# Designing an antibody Fv against a carboxypeptidase regulatory-like domain

The target is a carboxypeptidase regulatory-like domain-containing protein from Catalimonadaceae.

Target sequence: MMKKTLTLIAVVIMSCQNVPSASVPEADSSPIQFLKTSLQVTVRDNIGNVVEGAEVQLFTSKEDYQKETNPVGEKVYTDDKGRAKYIGLDARDYFVNVEKGDLNNFGAGIKTDSLVEKRMNKVTIIIE

Starting Fv, numbered sequentially along each chain: VH: EVQLVQSGAEVKKPGASVKVSCKASGYTFTSSTIHWVRQAPGQGLEWMGRILADDGETNYAQKFQGRVTMTRDTSISTAYMELSRLRSDDTAVYYCARRNLNYWGQGTLVTVSS VL: QSVLTQPPSVSEAPRQRVTISCSGSSSISGGLSIHWYQQLPGKAPKLLIYYNNERYAGVSDRFSGSKSGTSASLAISGLQSEDEADYYCAAFDSSTGKSVFGGGTKLTVL

Backbone model:
């Protein structure tokens, strides 16, 4: 019994070791909270401070992100905790544009993982 | 579609000033920066400065400090660049461009001649 | 102001590959990303490559960018006559609010 459990733990450990370095969306751990797929974007600067008043936009393709065309929903501005929320999204990946003054995320690594349906998904975006 | 549309060509005498406009559309004007870049005939691109559309904060290239003034009018989504005490070597095409220079205006030729 | 140095010109035969260098130790060693612009005669510049190696929308995969140490490079493969243009590297320093262009490189396809 315990040896089979240890084998399963070792398999899980090996699977965790193979997890990509990419950010994994932090979904709300509550299994029964939201009827709508949602995304919270936290914006930080390059030394880790939250950024209030940053403009956040979502796009469904890299081309739309690059050209700033066909945004998903309205523009959202981050609050005093550096957070912007989108409610009622599809369970898919999104490209995120963030801008405040001279700071922005105009570069690689701006795509979320596919959102978990009917959850508050969370990502952090660094602007510099 | 993001667009930057600039004012028309100008002919000026040495010692005068010129003010070029850049009207933005297709995005939230106050969320972004406008850069000004010039190009003298046969020469390369020269960054002049930028303005934050939100609060009007500017930063100028040292070469233009004291001669350039960048402003904006958020009510009409328009940025302006004014260059004073013009000389013949200020003859150039003047461009506005958005933030990381992914969208450019069509350019404004300013000719400075006696 | 930081300086980005490019060769004034490069040339290469059709269907071959050319690279254009961009050097600037203070800008590049400071971690600033390099962006590349194409300027066709009589036209405004167009963004080709941003953030060292990201191809902008609609740009052919014949164009690629890289950065290593104190230098960045734009590579163009399968050269075509329409690639004859001026090419500029640029860096944007958000910490100072200042930007800089390289001197530009004229590409001739012979």

All structures and binding outcomes here come from computation, not measurement.

## CDR-H2, CDR-L2 and their neighbours

The first mutant combines heavy-chain L52R with light-chain Y56W, and is predicted to bind more strongly than the starting sequence. Where L52 rested against target G101, R52 reaches target D102, an acidic neighbour that may suit arginine. W56 gives up tyrosine's hydrogen bond to the target Q66 backbone, but its larger ring touches both Q66 and F106. Either mutation could be responsible, and both enter the parent sequence.

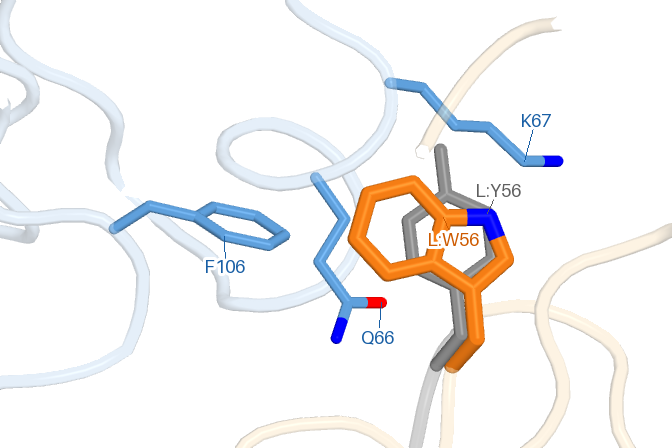
Light-chain Y56W beside target Q66, K67 and F106, with the old side chain gray, the new one orange and target residues blue. These views use one predicted model apiece and draw its polar contacts as dashes; the text follows the consensus of the predictions, so the two can differ.

With heavy-chain Y103V and light-chain Y51F, the predicted hold on the target loosens. Valine loses Y103's hydrogen bond to the target Q66 backbone. F51 still lies against target F106 and G107, but lacks the hydroxyl that bonded to the F106 backbone. The lost polar contacts are a plausible cause, and both tyrosines stay.

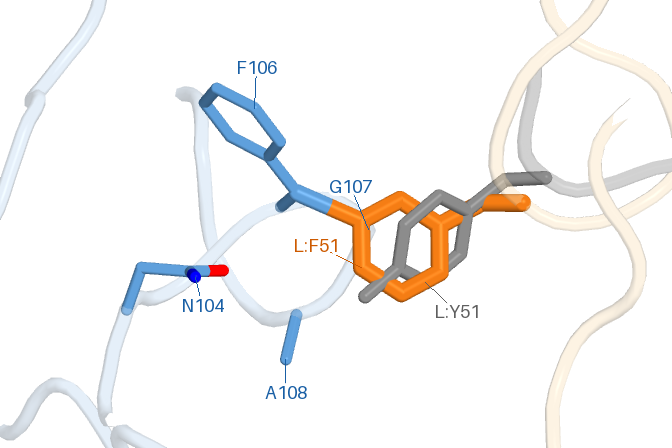
Light-chain Y51F near target N104, F106 and G107.

Heavy-chain N100P with light-chain G31S improves modelled binding. Proline keeps the contact with target F106 and drops asparagine's hydrogen bond to target N104, which now bonds to light-chain Y51. Proline may also stiffen CDR-H3 while offering F106 a nonpolar surface. Light-chain position 31 makes no lasting contact either way. Both mutations carry forward.

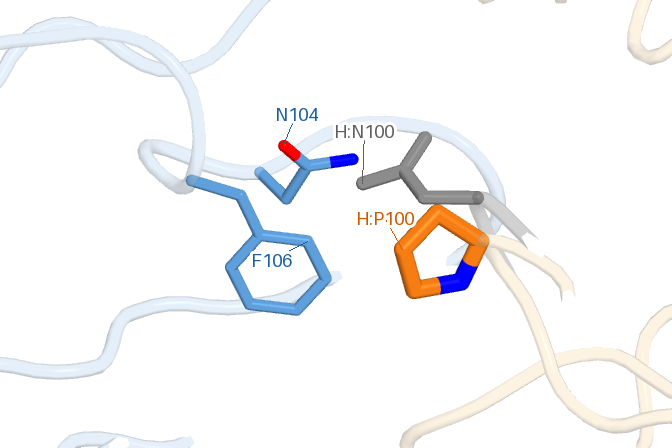
Heavy-chain N100P beside target N104 and F106.

The light-chain G30E and F92Y mutant shows far poorer predicted binding. Neither position engages the target consistently, before or after. Heavy-chain R52 even gains a salt bridge to target D102, and heavy-chain R99 a hydrogen bond to its backbone, so the contacts do not explain the drop. The pair is rejected.

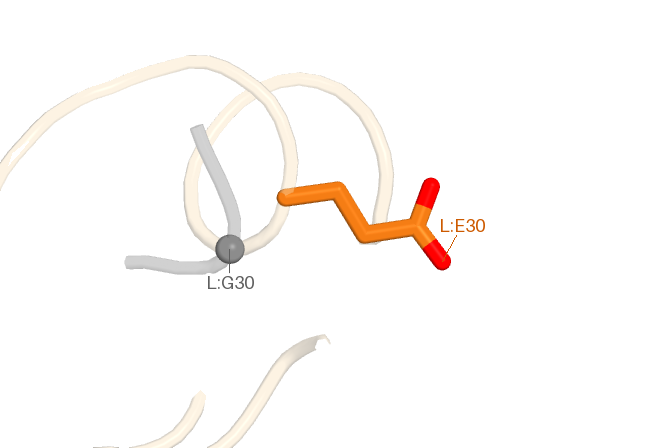
Light-chain G30E, with no target residue close enough to draw.

In the model, the heavy-chain R50K and D54T mutant associates far less readily than the parent sequence. R50 formed a salt bridge with target D102, while D54 only grazed target K100. Lysine keeps the charge but lacks arginine's reach and forked tip, which may matter here. The mutant cannot be placed reliably on the target, so its contacts are unknown. It is set aside.

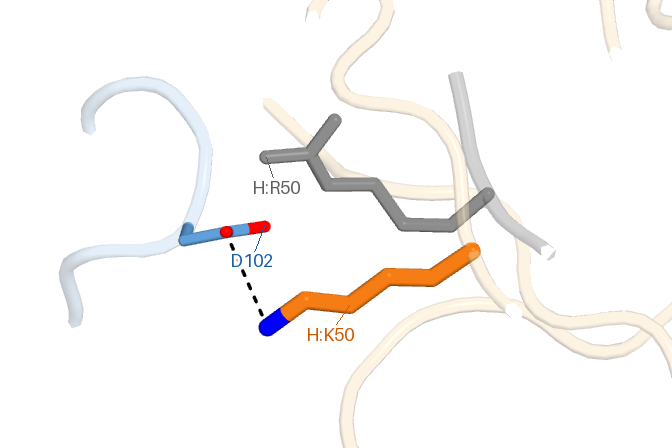
Heavy-chain R50K near target D102.

After light-chain E54M and W56Y, computed binding stays about level. Methionine loses the salt bridge to target K62 and merely brushes target F106 and G107. The restored Y56 regains its hydrogen bond to the target Q66 backbone, while heavy-chain Y103 loses its own. These changes may cancel, or each may matter little. The parent sequence stands.

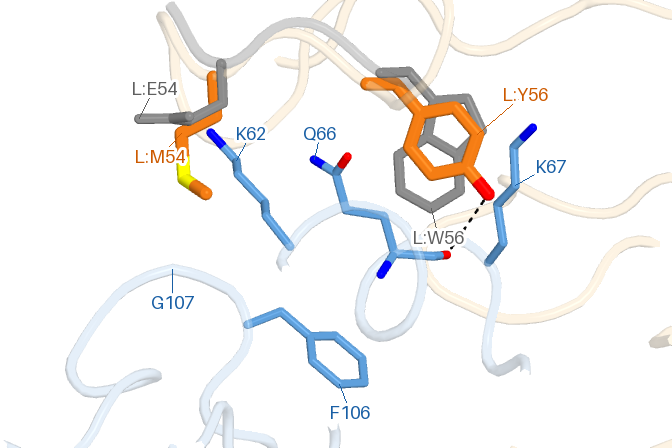
Light-chain W56Y and E54M near target K62, Q66, F106 and G107.

## The heavy-chain loops and CDR-L3

The heavy-chain S32L and D54E mutant is predicted to bind far less strongly than the parent sequence. Leucine presses against target E99, which serine only skimmed in this parent model, and heavy-chain R98 loses its salt bridge to E99. A greasy side chain may crowd that charged pair. E54, like D54, hardly reaches target K100. Neither mutation is kept.

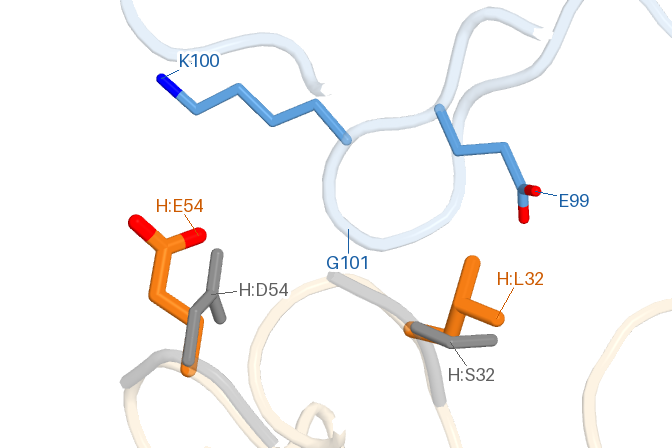
Heavy-chain S32L and D54E near target E99, K100 and G101.

With heavy-chain L101F and light-chain S99G, the modelled grip tightens. Neither position makes lasting contact with the target, before or after, so any effect is probably indirect, perhaps through how the CDR3 loops sit together. Heavy-chain R99 gains a hydrogen bond to the target D102 backbone, though that bond also appeared in the much weaker G30E/F92Y mutant. Both mutations join the parent sequence.

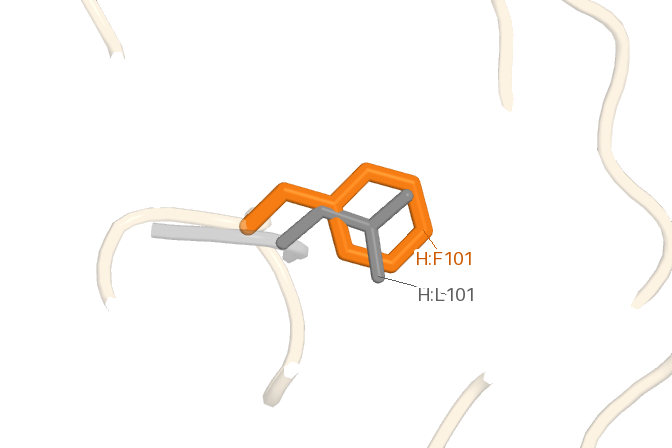
Heavy-chain L101F, with no target residue close enough to draw.

Heavy-chain S32G with light-chain S94G reduces predicted binding. In the current parent sequence, S32 hydrogen-bonds to target E99, and S94 to the backbone of target D102 and E128. The glycines leave only glancing contacts. A new salt bridge from heavy-chain R52 to target D102 apparently fails to compensate, and the serines stay.

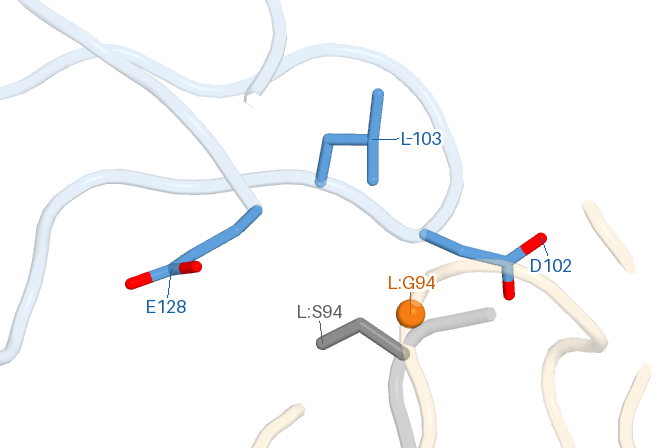
Light-chain S94G near target D102, L103 and E128.

The mutant carrying heavy-chain S32D and light-chain Y51F shows far poorer computed binding, and no dependable bound arrangement emerges. Aspartate would put a negative charge where serine bonded to target E99, inviting repulsion. Phenylalanine removes the hydroxyl that bonded to target N104. Either could contribute, and both are dropped.

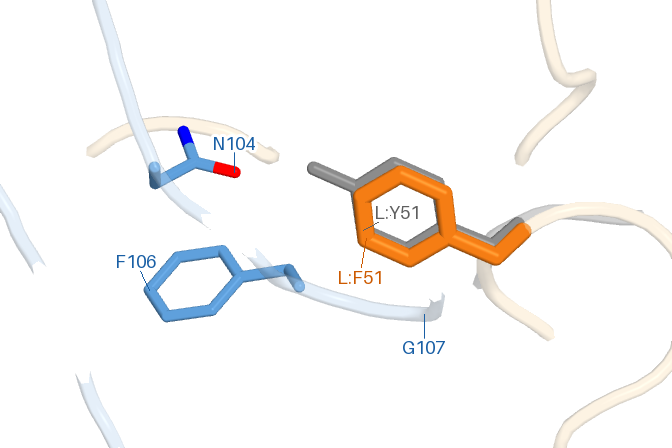
Light-chain Y51F near target N104, F106 and G107.

In the model, the mutant with heavy-chain S31T and light-chain Y51V associates less readily than the parent sequence. T31 still touches target E55 but loses serine's hydrogen bond to it, while gaining a backbone bond to target G101. V51 keeps contact with target G107 but loses N104 and F106, suggesting that valine is too short to span this patch. The parent sequence is unchanged.

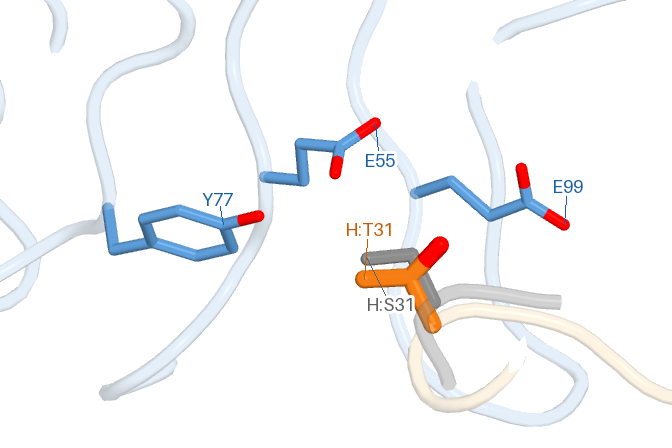
Heavy-chain S31T near target E55, Y77 and E99.

## CDR-H1 and the residues around it

After heavy-chain S31Y and R52H, predicted binding falls sharply. Y31 lies against target E55 and Y77 without serine's hydrogen bond to E55. R52 touched target G101, and H52 adds a hydrogen bond to target D102, although heavy-chain T33 loses contact with D102. The added contacts may not make up for the lost ones, and the mutant is discarded.

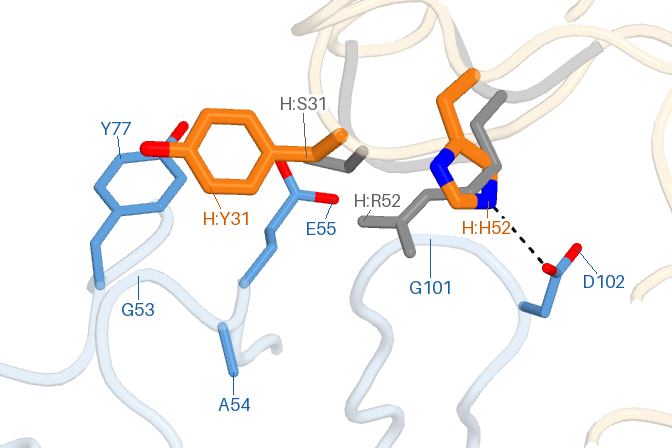
Heavy-chain S31Y and R52H near target E55, Y77, G101 and D102.

The heavy-chain Y27V and D54N mutant is expected to bind much less strongly than the parent sequence. Y27 only brushed target E68 and K75, and valine retains just the faint E68 contact. N54 loses aspartate's slight touch on target G101. Nearby, heavy-chain T28 and S32 lose their hydrogen bonds to target E55 and E99, respectively, so Y27 may help hold CDR-H1 in shape. Neither mutation carries forward.

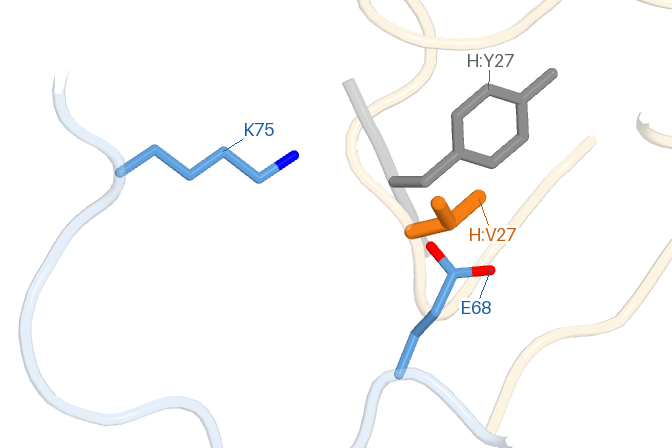
Heavy-chain Y27V near target E68 and K75.

With heavy-chain S31D and T33Q, the predicted hold loosens greatly, and the model finds no trustworthy placement. Aspartate would face target E55 with a like charge where serine offered a hydrogen bond. Glutamine may be too long for the spot where T33 nestled against target G101 and D102. Both are rejected.

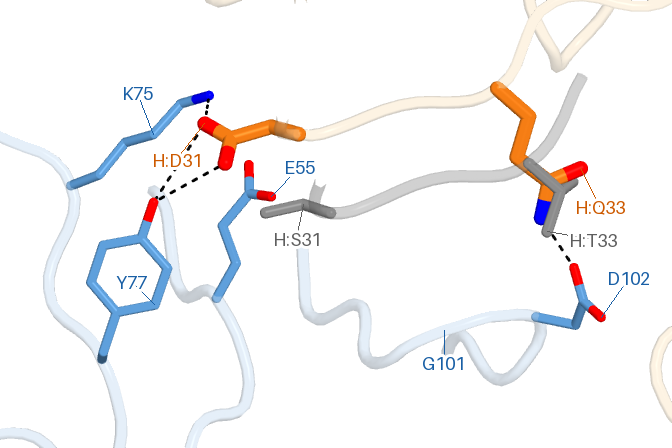
Heavy-chain S31D and T33Q near target E55, Y77, G101 and D102.

Heavy-chain Y27D with R52V greatly reduces modelled binding. D27 turns tyrosine's faint contact with target K75 into a salt bridge and a backbone hydrogen bond, and V52 touches target G101 as arginine did. Yet heavy-chain T28 loses its hydrogen bonds to target E55 and K75, and heavy-chain S32 its bond to target E99. Again, replacing Y27 may unsettle the loop. The parent sequence stands.

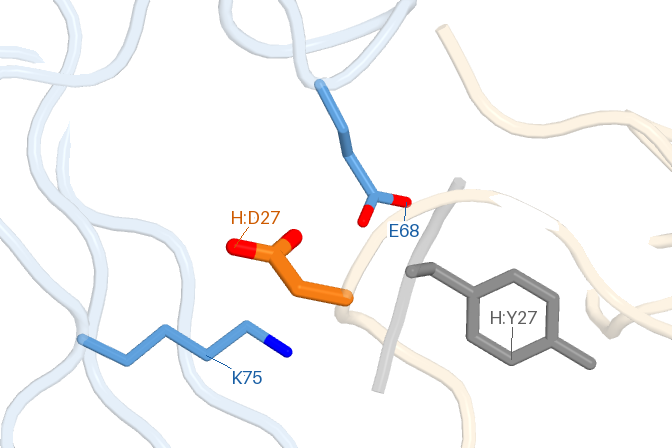
Heavy-chain Y27D near target E68 and K75.

The mutant with heavy-chain S31H and light-chain S94Y shows far poorer predicted binding. Rings replace small serines, one bonded to target E55 and the other to the backbone of target D102 and E128. Crowding is plausible, but the modelled complex is too uncertain to show it. Both serines remain.

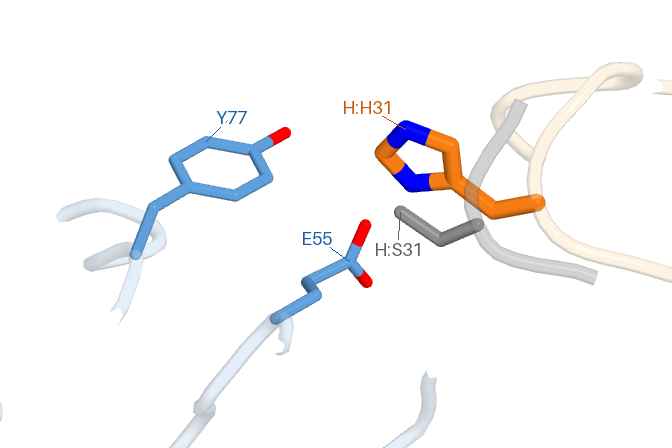
Heavy-chain S31H near target E55 and Y77.

In the model, the heavy-chain T28R and S32L mutant associates far less readily than the parent sequence. R28 trades threonine's hydrogen bonds to target E55 and K75 for a salt bridge with E55 and a hydrogen bond to target Y77. L32 sits against target E99 without serine's hydrogen bond, and heavy-chain S31 no longer nestles against E55. Leucine is suspect because both S32L mutants fare poorly, though it is never tested alone. The pair is dropped.

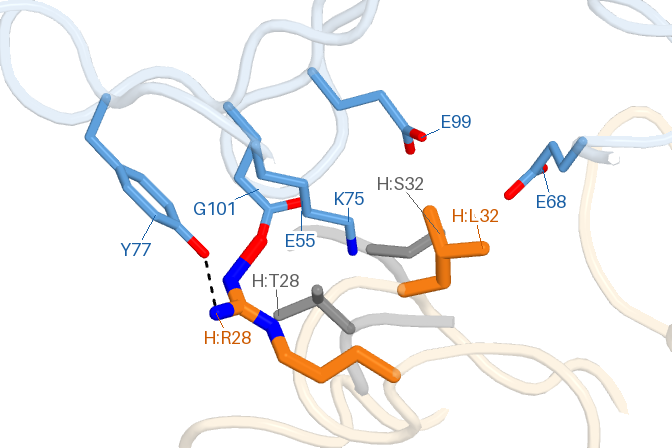
Heavy-chain T28R and S32L near target E55, K75, Y77 and E99.

## The whole interface

The best design carries heavy-chain L52R, N100P and L101F with light-chain G31S, Y56W and S99G. It is predicted to bind far better than the starting Fv, and its interface is modelled with confidence.

Final sequence: VH: EVQLVQSGAEVKKPGASVKVSCKASGYTFTSSTIHWVRQAPGQGLEWMGRIRADDGETNYAQKFQGRVTMTRDTSISTAYMELSRLRSDDTAVYYCARRPFNYWGQGTLVTVSS VL: QSVLTQPPSVSEAPRQRVTISCSGSSSISGSLSIHWYQQLPGKAPKLLIYYNNERWAGVSDRFSGSKSGTSASLAISGLQSEDEADYYCAAFDSSTGKGVFGGGTKLTVL

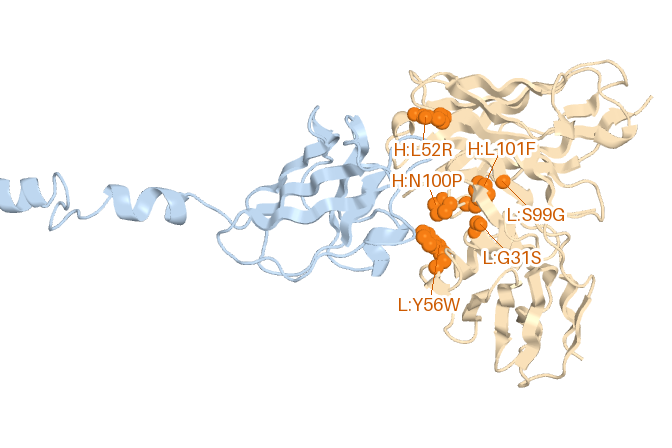
The final complex, with the target pale blue, the binder pale orange and side chains that differ from the start as orange spheres.

Because the mutations come in pairs, preferences at individual positions are inferences. The predictions favor small hydroxyl side chains in CDR-H1: heavy-chain T28 for target E55 and K75, S31 for E55, S32 for E99, and T33 against G101 and D102. Light-chain S94 plays a similar role at the backbone of target D102 and E128.

They also favor keeping arginines around the target's acidic residues. Heavy-chain R98 pairs with target E68 and E99, while heavy-chain R50 and R99 hold target D102, with heavy-chain R52 next door at G101.

Target F106 appears to suit rings, supplied by heavy-chain P100 and light-chain Y51, whose hydroxyl also bonds to target N104. Light-chain Y50, R55, W56 and A57 surround target Q66 on its helix. This region looks more forgiving, since tyrosine at light-chain 56 together with loss of the salt bridge to target K62 leaves predicted binding about the same.

The predictions argue against bulky or acidic side chains at heavy-chain 31 and 32, and against replacing heavy-chain Y27 or light-chain Y51. Heavy-chain D54 is also worth keeping despite its faint contact, as every mutant that changes it fares far worse. Above all, they favor preserving the CDR-H1 hydrogen bonds over trading them for a new salt bridge.